Q: The target is a nicotinamide N-methyltransferase-like protein from Ptychodera flava. Its sequence, possibly a single domain, is: MVRQSIREIIHCDIHKSNPLEPKVYEPFDAIMTSYCVEAACPDKVSFKEAIKNIVNLLKPGGVLLIFTVLDETFYLVGEKRFYCLKVDETFVKTAVVEAGCHIMSAEVKSGDAVDAEDEALADLSGLLFLCAIKQ

The starting minibinder is: MRPPLRLSSLSPAERRALEALADEIDAHPDEYLAGMEIIRERAEDAALVVLPNGYAVVLDPEDLDPEEGTVVRLVFDEERDEVYLRPRRR

The two are predicted to dock like this:
């Protein structure tokens, strides 16, 4: 068994053209984001901008891995209700292609977000796993 | 080789962001396993994982090679003052 050390943790604001400002990093070989962009963006324009900002951090030929909840407008953490931007598979693919990537794969799975009493913790329709390569 | 990230160097906000990542990995073990396998196969220098709460982590794409029947877990090792990813049994 092998372990992977985390090299560092850094501030990241996906709404900035350099999300890692004020630091400047060499472009990354791979970027993975999980359920963050649709929760952080108030509208589809800002979603597309956030994807472009993330792709700016990639090397040409670098891989982008995105996990996105689909058609979700809210989710619950404890008693708190949190906003989520409603996006579908076609829109996310469009955003990724417009950012300069080629989509290698996209898989959709059912999302189960219920508490112990089977009450909905979110209103998502599915989970998208998308893998793309920066051209 | 760079030294590992120390738990004692984390601000409370950084610690919470990593704890949220740990919860996310545990909630979606197959997706994170698939993502880490792709990172291991395709990344040579560095990978970035974007987190909630305005943070990201930088990973070295070294020997993260989970065995069949395992998934990845984020480990907070208080005794060694370290935080890292490792395989765990399902």
């Amino acid at each position: 068994m092998v372990r992977q050390s985390i090299r560092e943790i850094i501030h990241c604001d996906i709404h900035k053209s350099n999300p890692l400002e004020p630091k400047v990093y060499e472009p990354f070989d791979a970027i993975m984001t999980s359920y963050c962009v649709e929760a952080a963006c108030p509208d589809k324009v800002s979603f597309k901008e956030a994807i472009k900002n993330i792709v700016n951090l990639l090397k040409p030929g670098g891989v982008l891995l995105i996990f996105t909840v689909l058609d979700e407008t809210f989710y619950l953490v404890g008693e708190k209700r949190f906003y989520c931007l409603k996006v579908d598979e076609t829109f996310v693919k469009t955003a990724v292609v417009e950012a300069g990537c080629h989509i290698m794969s996209a898989e959709v799975k059912s999302g189960d977000a219920v508490d112990a009493e089977d009450e909905a913790l979110a209103d998502l329709s599915g989970l998208l796993f998308l893998c793309a390569i920066k051209q | 080789m760079r030294p590992p990230l120390r738990l004692s160097s984390l601000s409370p906000a950084e610690r919470r962001a990593l704890e949220a990542l740990a919860d996310e990995i545990d909630a979606h073990p197959d997706e994170y396993l698939a993502g880490m396998e792709i990172i291991r196969e395709r990344a040579e220098d560095a990978a970035l994982v974007v987190l909630p709460n305005g943070y990201a982590v930088v990973l070295d794409p070294e020997d993260l090679d989970p065995e069949e029947g395992t998934v990845v877990r984020l480990v907070f090792d208080e005794e060694r003052d370290e935080v890292y990813l490792r395989p765990r049994r399902r």

A: All structures and outcomes here are model predictions, untested by experiment.

Q: Does p.Ala47Asn/p.Tyr84Trp improve the binder's predicted binding?

A: No, it makes it much worse. Binder Asn47 adds a hydrogen bond to the backbone of target Ala30, and Trp84 touches target Arg3 as tyrosine did. However, binder Asp45 and Ala46 lose backbone hydrogen bonds to target Arg7 and Asp29, suggesting a disturbed approach to the binder's first strand.

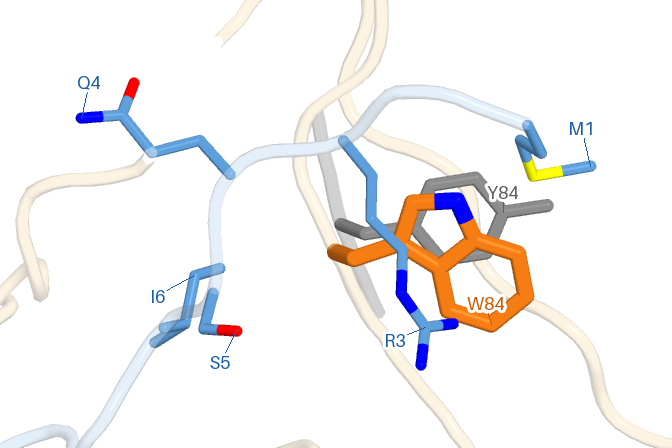
Binder p.Tyr84Trp near target Arg3 and Gln4, with the old side chain gray, the new orange and target residues blue. Here and below, any dashes link polar atoms that lie close in one sampled model; only those that persist from model to model count as bonds in the text.

Q: Is the p.Glu82Ser/p.Pro87Trp variant a stronger binder in the model?

A: Yes, stronger, and it becomes the incumbent. Binder Ser82 gives up glutamate's salt bridge to target Arg3, and Trp87 finds no lasting contact. Binder Pro4, Asp63 and Leu85 make new contacts at target Gln4 and Ser5, so the gain may come indirectly from a resettling of this loop.

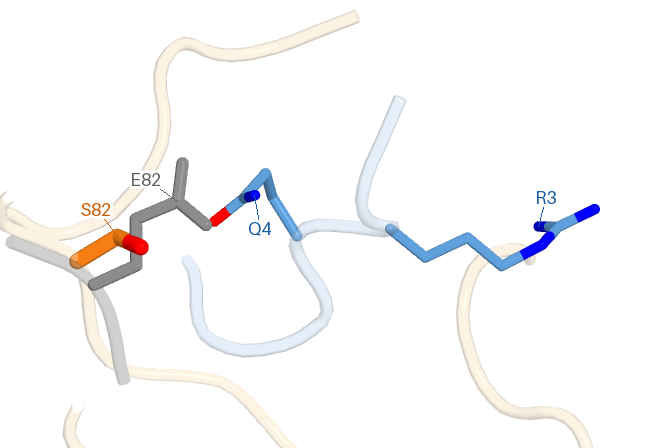
Binder p.Glu82Ser beside target Arg3 and Gln4.

Q: Could p.Leu48Phe/p.Val50Phe give the incumbent a tighter predicted hold?

A: No, a far looser one. Binder Leu48 nestles against target Leu20, Phe28 and Ile31, and together with Val50 pairs its backbone with the target strand at Ala30 and Met32. The phenylalanines only graze the target, and that pairing disappears. Two large rings together probably crowd the strands apart.

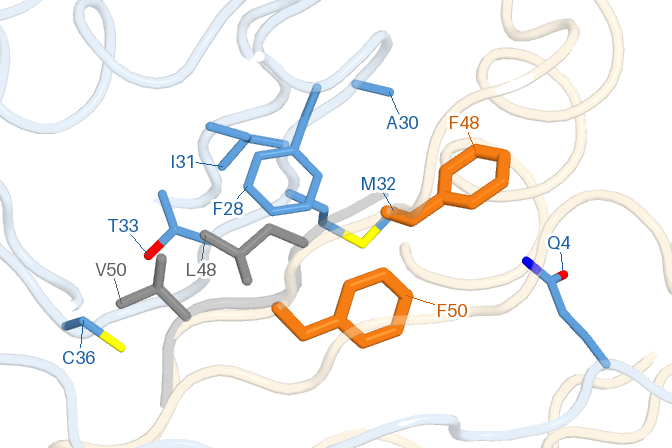
Binder p.Leu48Phe/p.Val50Phe near target Phe28, Ala30 and Met32.

Q: State whether p.Leu5Ile/p.Glu44Asp/p.Leu48Phe/p.Leu85Glu is favourable or unfavourable for modelled binding.

A: Unfavourable. Here binder Phe48 keeps the strand pairing, though it trades target Leu20 for Leu57. Binder Asp44 retains the backbone bond to target Asp29, while Ile5 and Glu85 add hydrogen bonds along the target's N-terminal stretch. These contacts do not explain the decline.

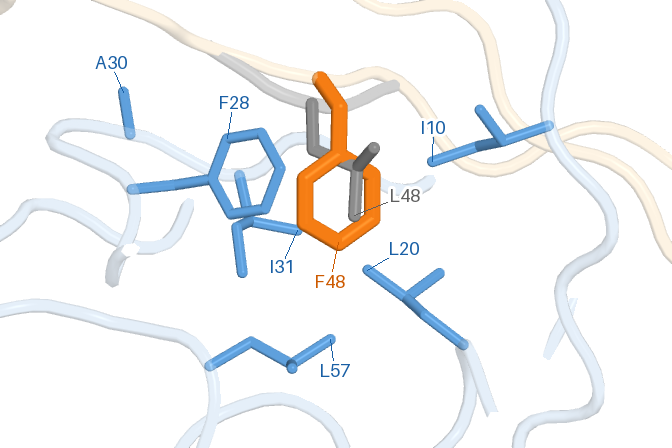
Binder p.Leu48Phe among target Leu20, Phe28, Ile31 and Leu57.

Q: Is p.His28Asn/p.Ala43Gly/p.Ala47Gly/p.Val49Ile predicted to improve binding?

A: No, it makes it much worse. Binder Asn28 hydrogen-bonds to target Tyr35 instead of resting against it, and position 49 stays peripheral. The glycines lose most of the alanines' contact with target Asp29 and Ala30, and neighbouring backbone bonds vanish. Glycine's flexibility may loosen a segment that needs to stay ordered.

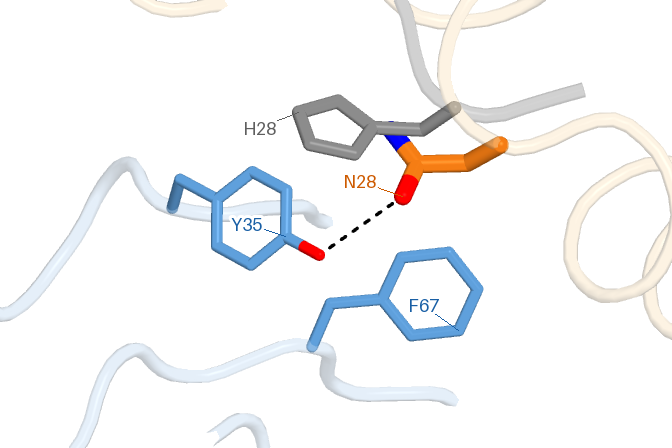
Binder p.His28Asn near target Tyr35 and Phe67.

Q: Is p.Tyr32Phe/p.Val58Leu expected to be a stronger binder?

A: No, a weaker one. Binder Phe32 still meets target Met32 and Ser34, and Leu58 keeps valine's contacts with target Arg7, Glu8 and Phe28. Binder Tyr55 slips off target Ile10. Leucine favours strands less than valine does, which might matter, but the contacts give no clear cause.

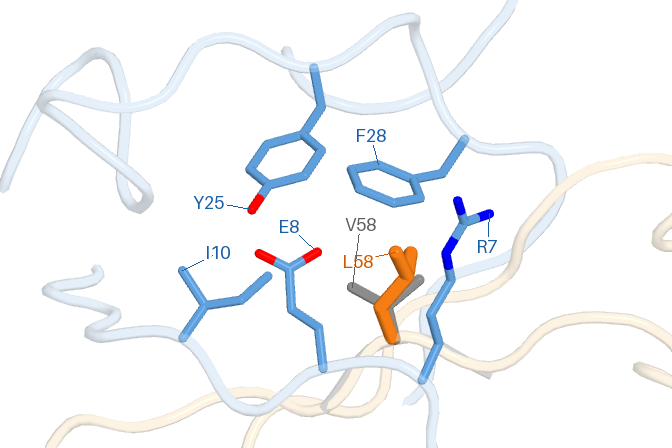
Binder p.Val58Leu beside target Arg7, Glu8 and Phe28.

Q: Could p.Glu24Tyr/p.Glu31Lys tighten the modelled hold?

A: No, it loosens it. Binder Tyr24 gains firmer contact with target Tyr35, and Lys31 leans on target Phe67 as glutamate did. The charge reversal may be the cost: target Lys109 lies nearby and forms a salt bridge with binder Glu31 in the starting design.

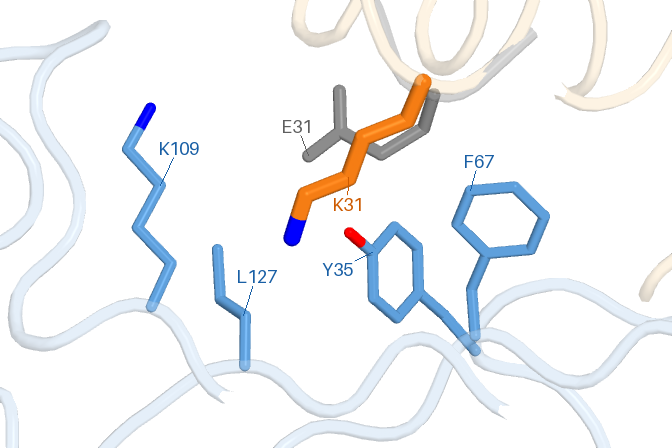
Binder p.Glu31Lys near target Phe67 and Lys109.

Q: State how p.Arg2Glu/p.Asp30Glu/p.Ala47Ile/p.Val50Ala affects predicted binding.

A: Very unfavourably. Binder Glu2 loses arginine's contact with target Arg7 despite the complementary charge, and position 30 stays off the interface. Binder Ile47 still touches target Ala30, while Ala50 keeps its backbone pairing but no longer reaches target Cys12. Poorer fit along this strand is plausible, though no change is isolated.

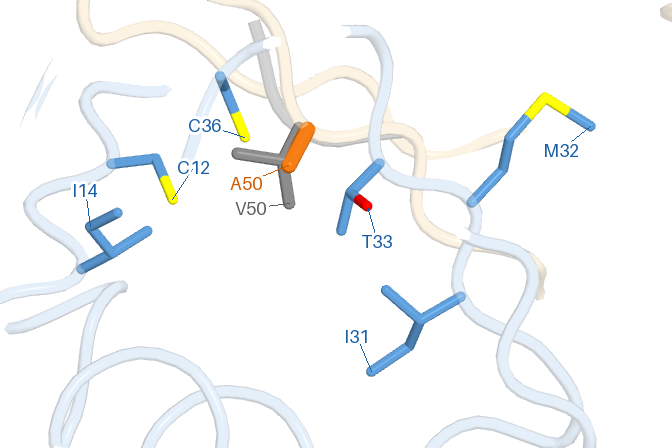
Binder p.Val50Ala near target Cys12, Met32 and Thr33.

Q: Does p.Arg2Ile/p.Tyr32Phe/p.Tyr55Asp/p.Asp60Ala improve computed binding?

A: No, it makes it worse. Binder Ile2 reaches target Arg7, Glu8 and Tyr25, and Phe32 keeps tyrosine's partners. But binder Asp55 only brushes the strand where tyrosine covered target Ile9, Ile10 and His11, and Ala60 forfeits a salt bridge to target Arg7. Either loss could outweigh the gain.

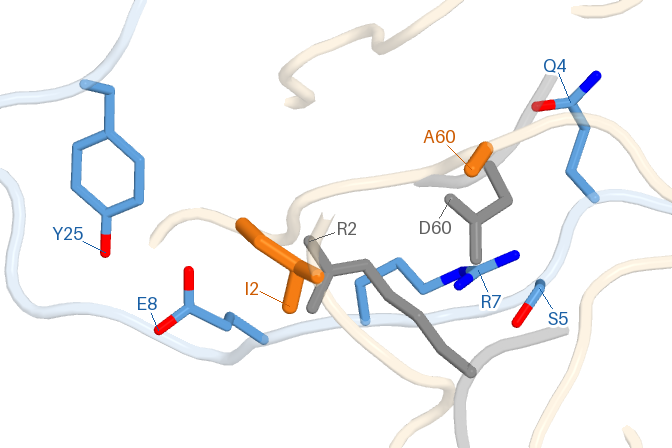
Binder p.Asp60Ala/p.Arg2Ile around target Arg7, Glu8 and Tyr25.

Q: Is the p.Glu37Arg/p.Val57Ile/p.Asp63Tyr/p.Val72Ile variant predicted to bind more strongly?

A: Yes, and it becomes the incumbent. Binder Tyr63 extends aspartate's contact with target Gln4 and Ser5 to Met1, and Ile57 offers a larger hydrophobic side chain to target Ile6 and Ile9. Binder Asp45 switches its salt bridge from target Lys59 to Arg7. Binder Arg37 and Ile72 make no persistent target contact. Fuller coverage of the target's N-terminal stretch may explain the gain.

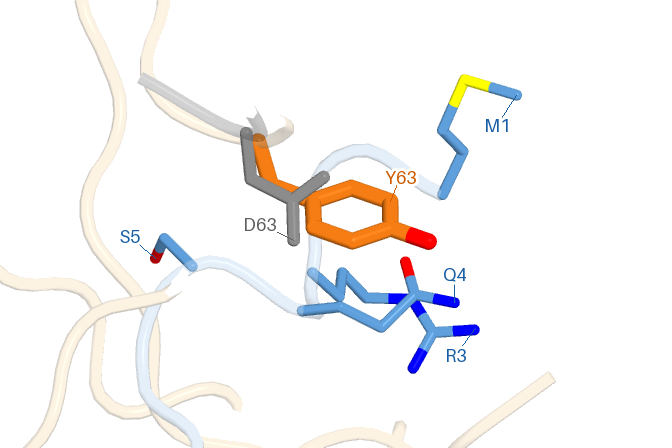
Binder p.Asp63Tyr beside target Met1, Gln4 and Ser5.

Q: Could p.Leu59Ile/p.Tyr63Thr give the new incumbent a tighter predicted hold?

A: No, a looser one. Binder Ile59 largely loses leucine's contact with target Ile6, and the shorter Thr63 cannot reach target Met1. Binder Leu85 also leaves target Ile6. This fits the idea that covering these hydrophobic residues helps.

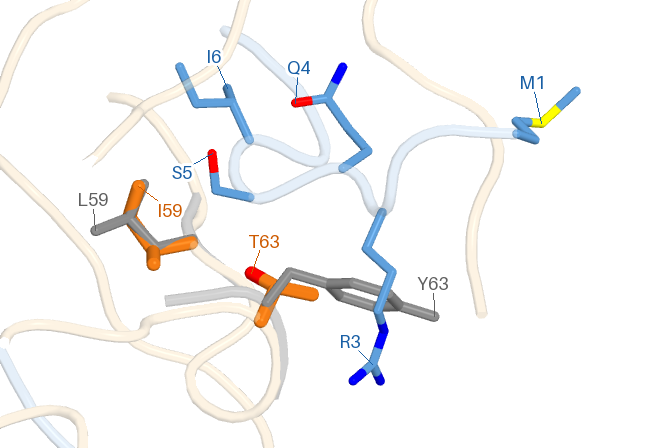
Binder p.Tyr63Thr/p.Leu59Ile near target Met1, Ser5 and Ile6.

Q: State whether the model finds p.Glu14Tyr/p.Arg42Pro/p.Asp45Leu/p.Leu74Thr favourable or unfavourable.

A: Strongly unfavourable, with no reliable placement of the binder, so new contacts are unknown. In the incumbent, Glu14 touches target Ile9, Leu74 skims target Ile6, Arg42 lies against target Val63, and Asp45 pairs with target Arg7. Proline could disrupt the binder helix at position 42, and leucine cannot keep that salt bridge.

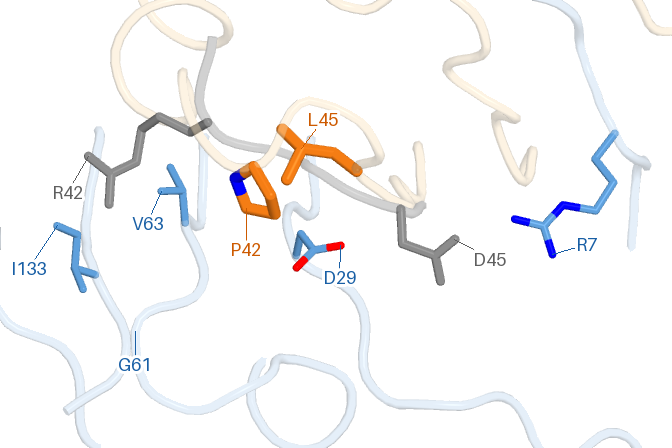
Binder p.Asp45Leu/p.Arg42Pro with target Arg7, Asp29 and Val63.

Q: Does p.Leu51Phe/p.Ala56Trp improve predicted binding?

A: No, it makes it worse. Binder position 51 remains marginal. Binder Trp56 reaches beyond alanine's partner, target Cys12, to Ile14, Pro19 and Leu20. Meanwhile binder Leu48 loses target Leu20 and Tyr55 loses target Ile10, so the large ring may displace existing contacts.

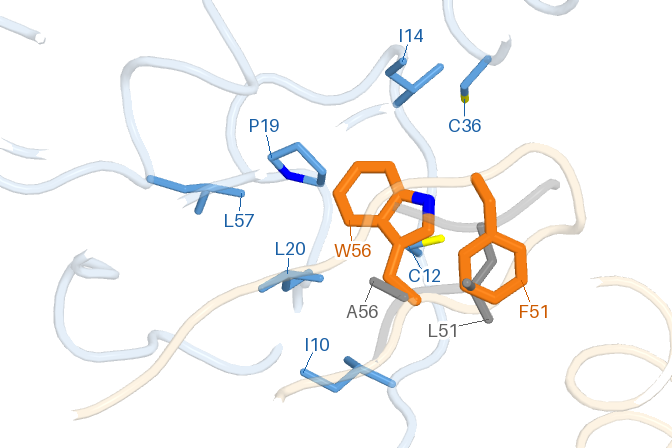
Binder p.Ala56Trp/p.Leu51Phe near target Cys12, Leu20 and Cys36.

Q: Is p.Leu48Lys/p.Leu74Glu a stronger binder in the model?

A: No, a far weaker one. Binder Lys48 abandons the hydrophobic patch of target Leu20, Phe28 and Ile31, along with the strand pairing, for target Met32 and Ser34. Binder Glu74 loses leucine's faint contact with target Ile6. The patch probably cannot accommodate a charge.

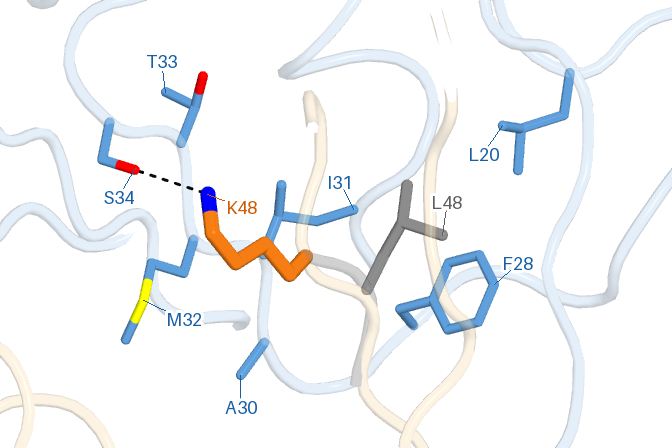
Binder p.Leu48Lys with target Phe28, Ile31, Met32 and Ser34.

Q: Could p.Leu5Ala/p.Ile39Val tighten the expected hold?

A: No, it loosens it. Binder Ala5 gains a backbone bond to target Ile6 but loses leucine's side-chain contact with target Ile6 and Glu8. Binder Val39 touches target Ala30 instead of Met32 and Leu65. Both changes remove hydrophobic surface, and their effects are not separated here.

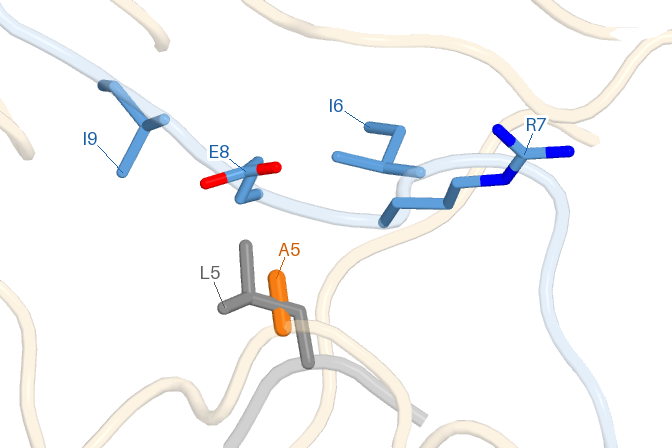
Binder p.Leu5Ala beside target Ile6 and Glu8.

Q: State how p.Ile38Met/p.Glu44Lys/p.Leu48Ile/p.Leu85Ala affects modelled binding.

A: Very unfavourably. Binder Ile48 and Lys44 preserve their predecessors' contacts, and Met38 adds target Cys131 to Val63 and Leu65. Binder Ala85 shifts from target Ser5 and Ile6 to Gln4, and binder Asp45 loses its salt bridge to target Arg7. Those losses may contribute, but hardly explain so large a drop.

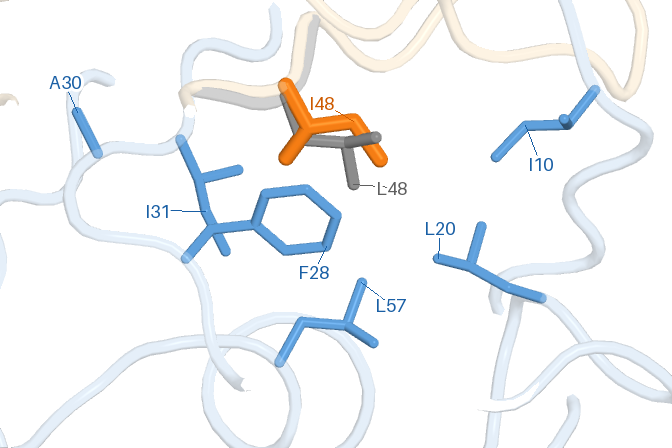
Binder p.Leu48Ile among target Leu20, Phe28 and Ile31.

Q: Does p.Ala17Val/p.Ala34Ser/p.Ile39Val/p.Tyr55Phe improve predicted binding?

A: No, it's roughly neutral, so the incumbent stays. Binder Val17 and Ser34 lose contact with target Ile9 and Phe129 respectively, Val39 again shifts to target Ala30, and Phe55 keeps only target Ile9. New contacts from binder Glu24, Glu31 and Tyr32 to target aromatics may compensate. Binder Val39 is tolerated here, hinting that p.Leu5Ala drove the previous decline in which it appeared.

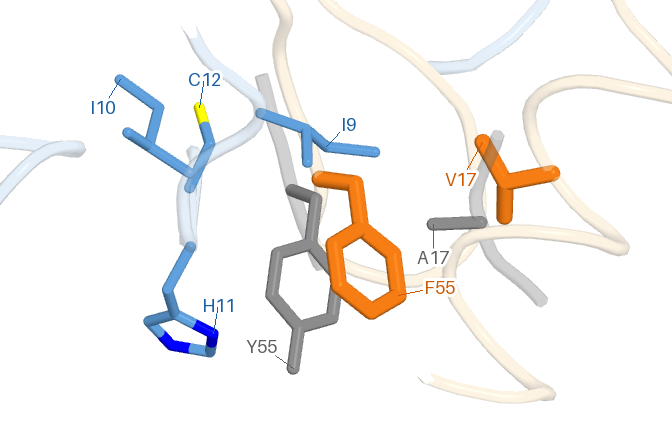
Binder p.Tyr55Phe/p.Ala17Val near target Ile9, Ile10 and His11.

Q: Which design is best overall?

A: The incumbent, predicted to bind far better than the start, with a confidently modelled interface. It carries p.Glu82Ser/p.Pro87Trp and p.Glu37Arg/p.Val57Ile/p.Asp63Tyr/p.Val72Ile, and reads: MRPPLRLSSLSPAERRALEALADEIDAHPDEYLAGMRIIRERAEDAALVVLPNGYAIVLDPEYLDPEEGTVIRLVFDEERDSVYLRWRRR

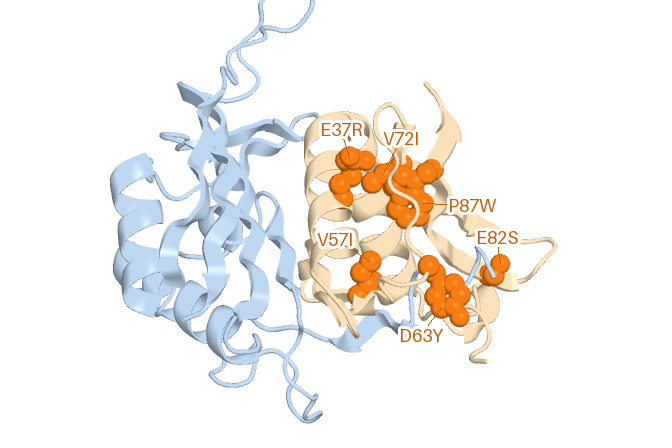
The final complex, with the target pale blue, the binder pale orange and side chains differing from the start as orange spheres.

Q: What does this target want from a binder?

A: The predictions favour two paired strands: binder residues 46 to 50 along target Asp29 to Met32, and binder residues 54 to 60 along target Ser5 to Cys12. They favour binder Leu48 in the patch of target Leu20, Phe28 and Ile31, with compact Ala47, Val50 and Ala56 nearby. Every variant altering one of these fares worse, though always alongside other changes.

Hydrophobic cover for target Met1, Ile6 and Ile9 also looks useful, supplied by binder Leu5, Ile57, Leu59, Tyr63 and Leu85 and an aromatic ring at 55. The binder's second helix offers nonpolar side chains to target Met32, Val63 and Leu65. Acidic binder residues suit positions 45 and 60, facing target Arg7, and 31, facing target Lys109.

The predictions argue against charge at binder position 48, bulky rings crowding the paired strands, and glycine or proline leading into the first strand. Extra contacts alone are a poor guide, especially when they displace backbone pairing or existing hydrophobic contact.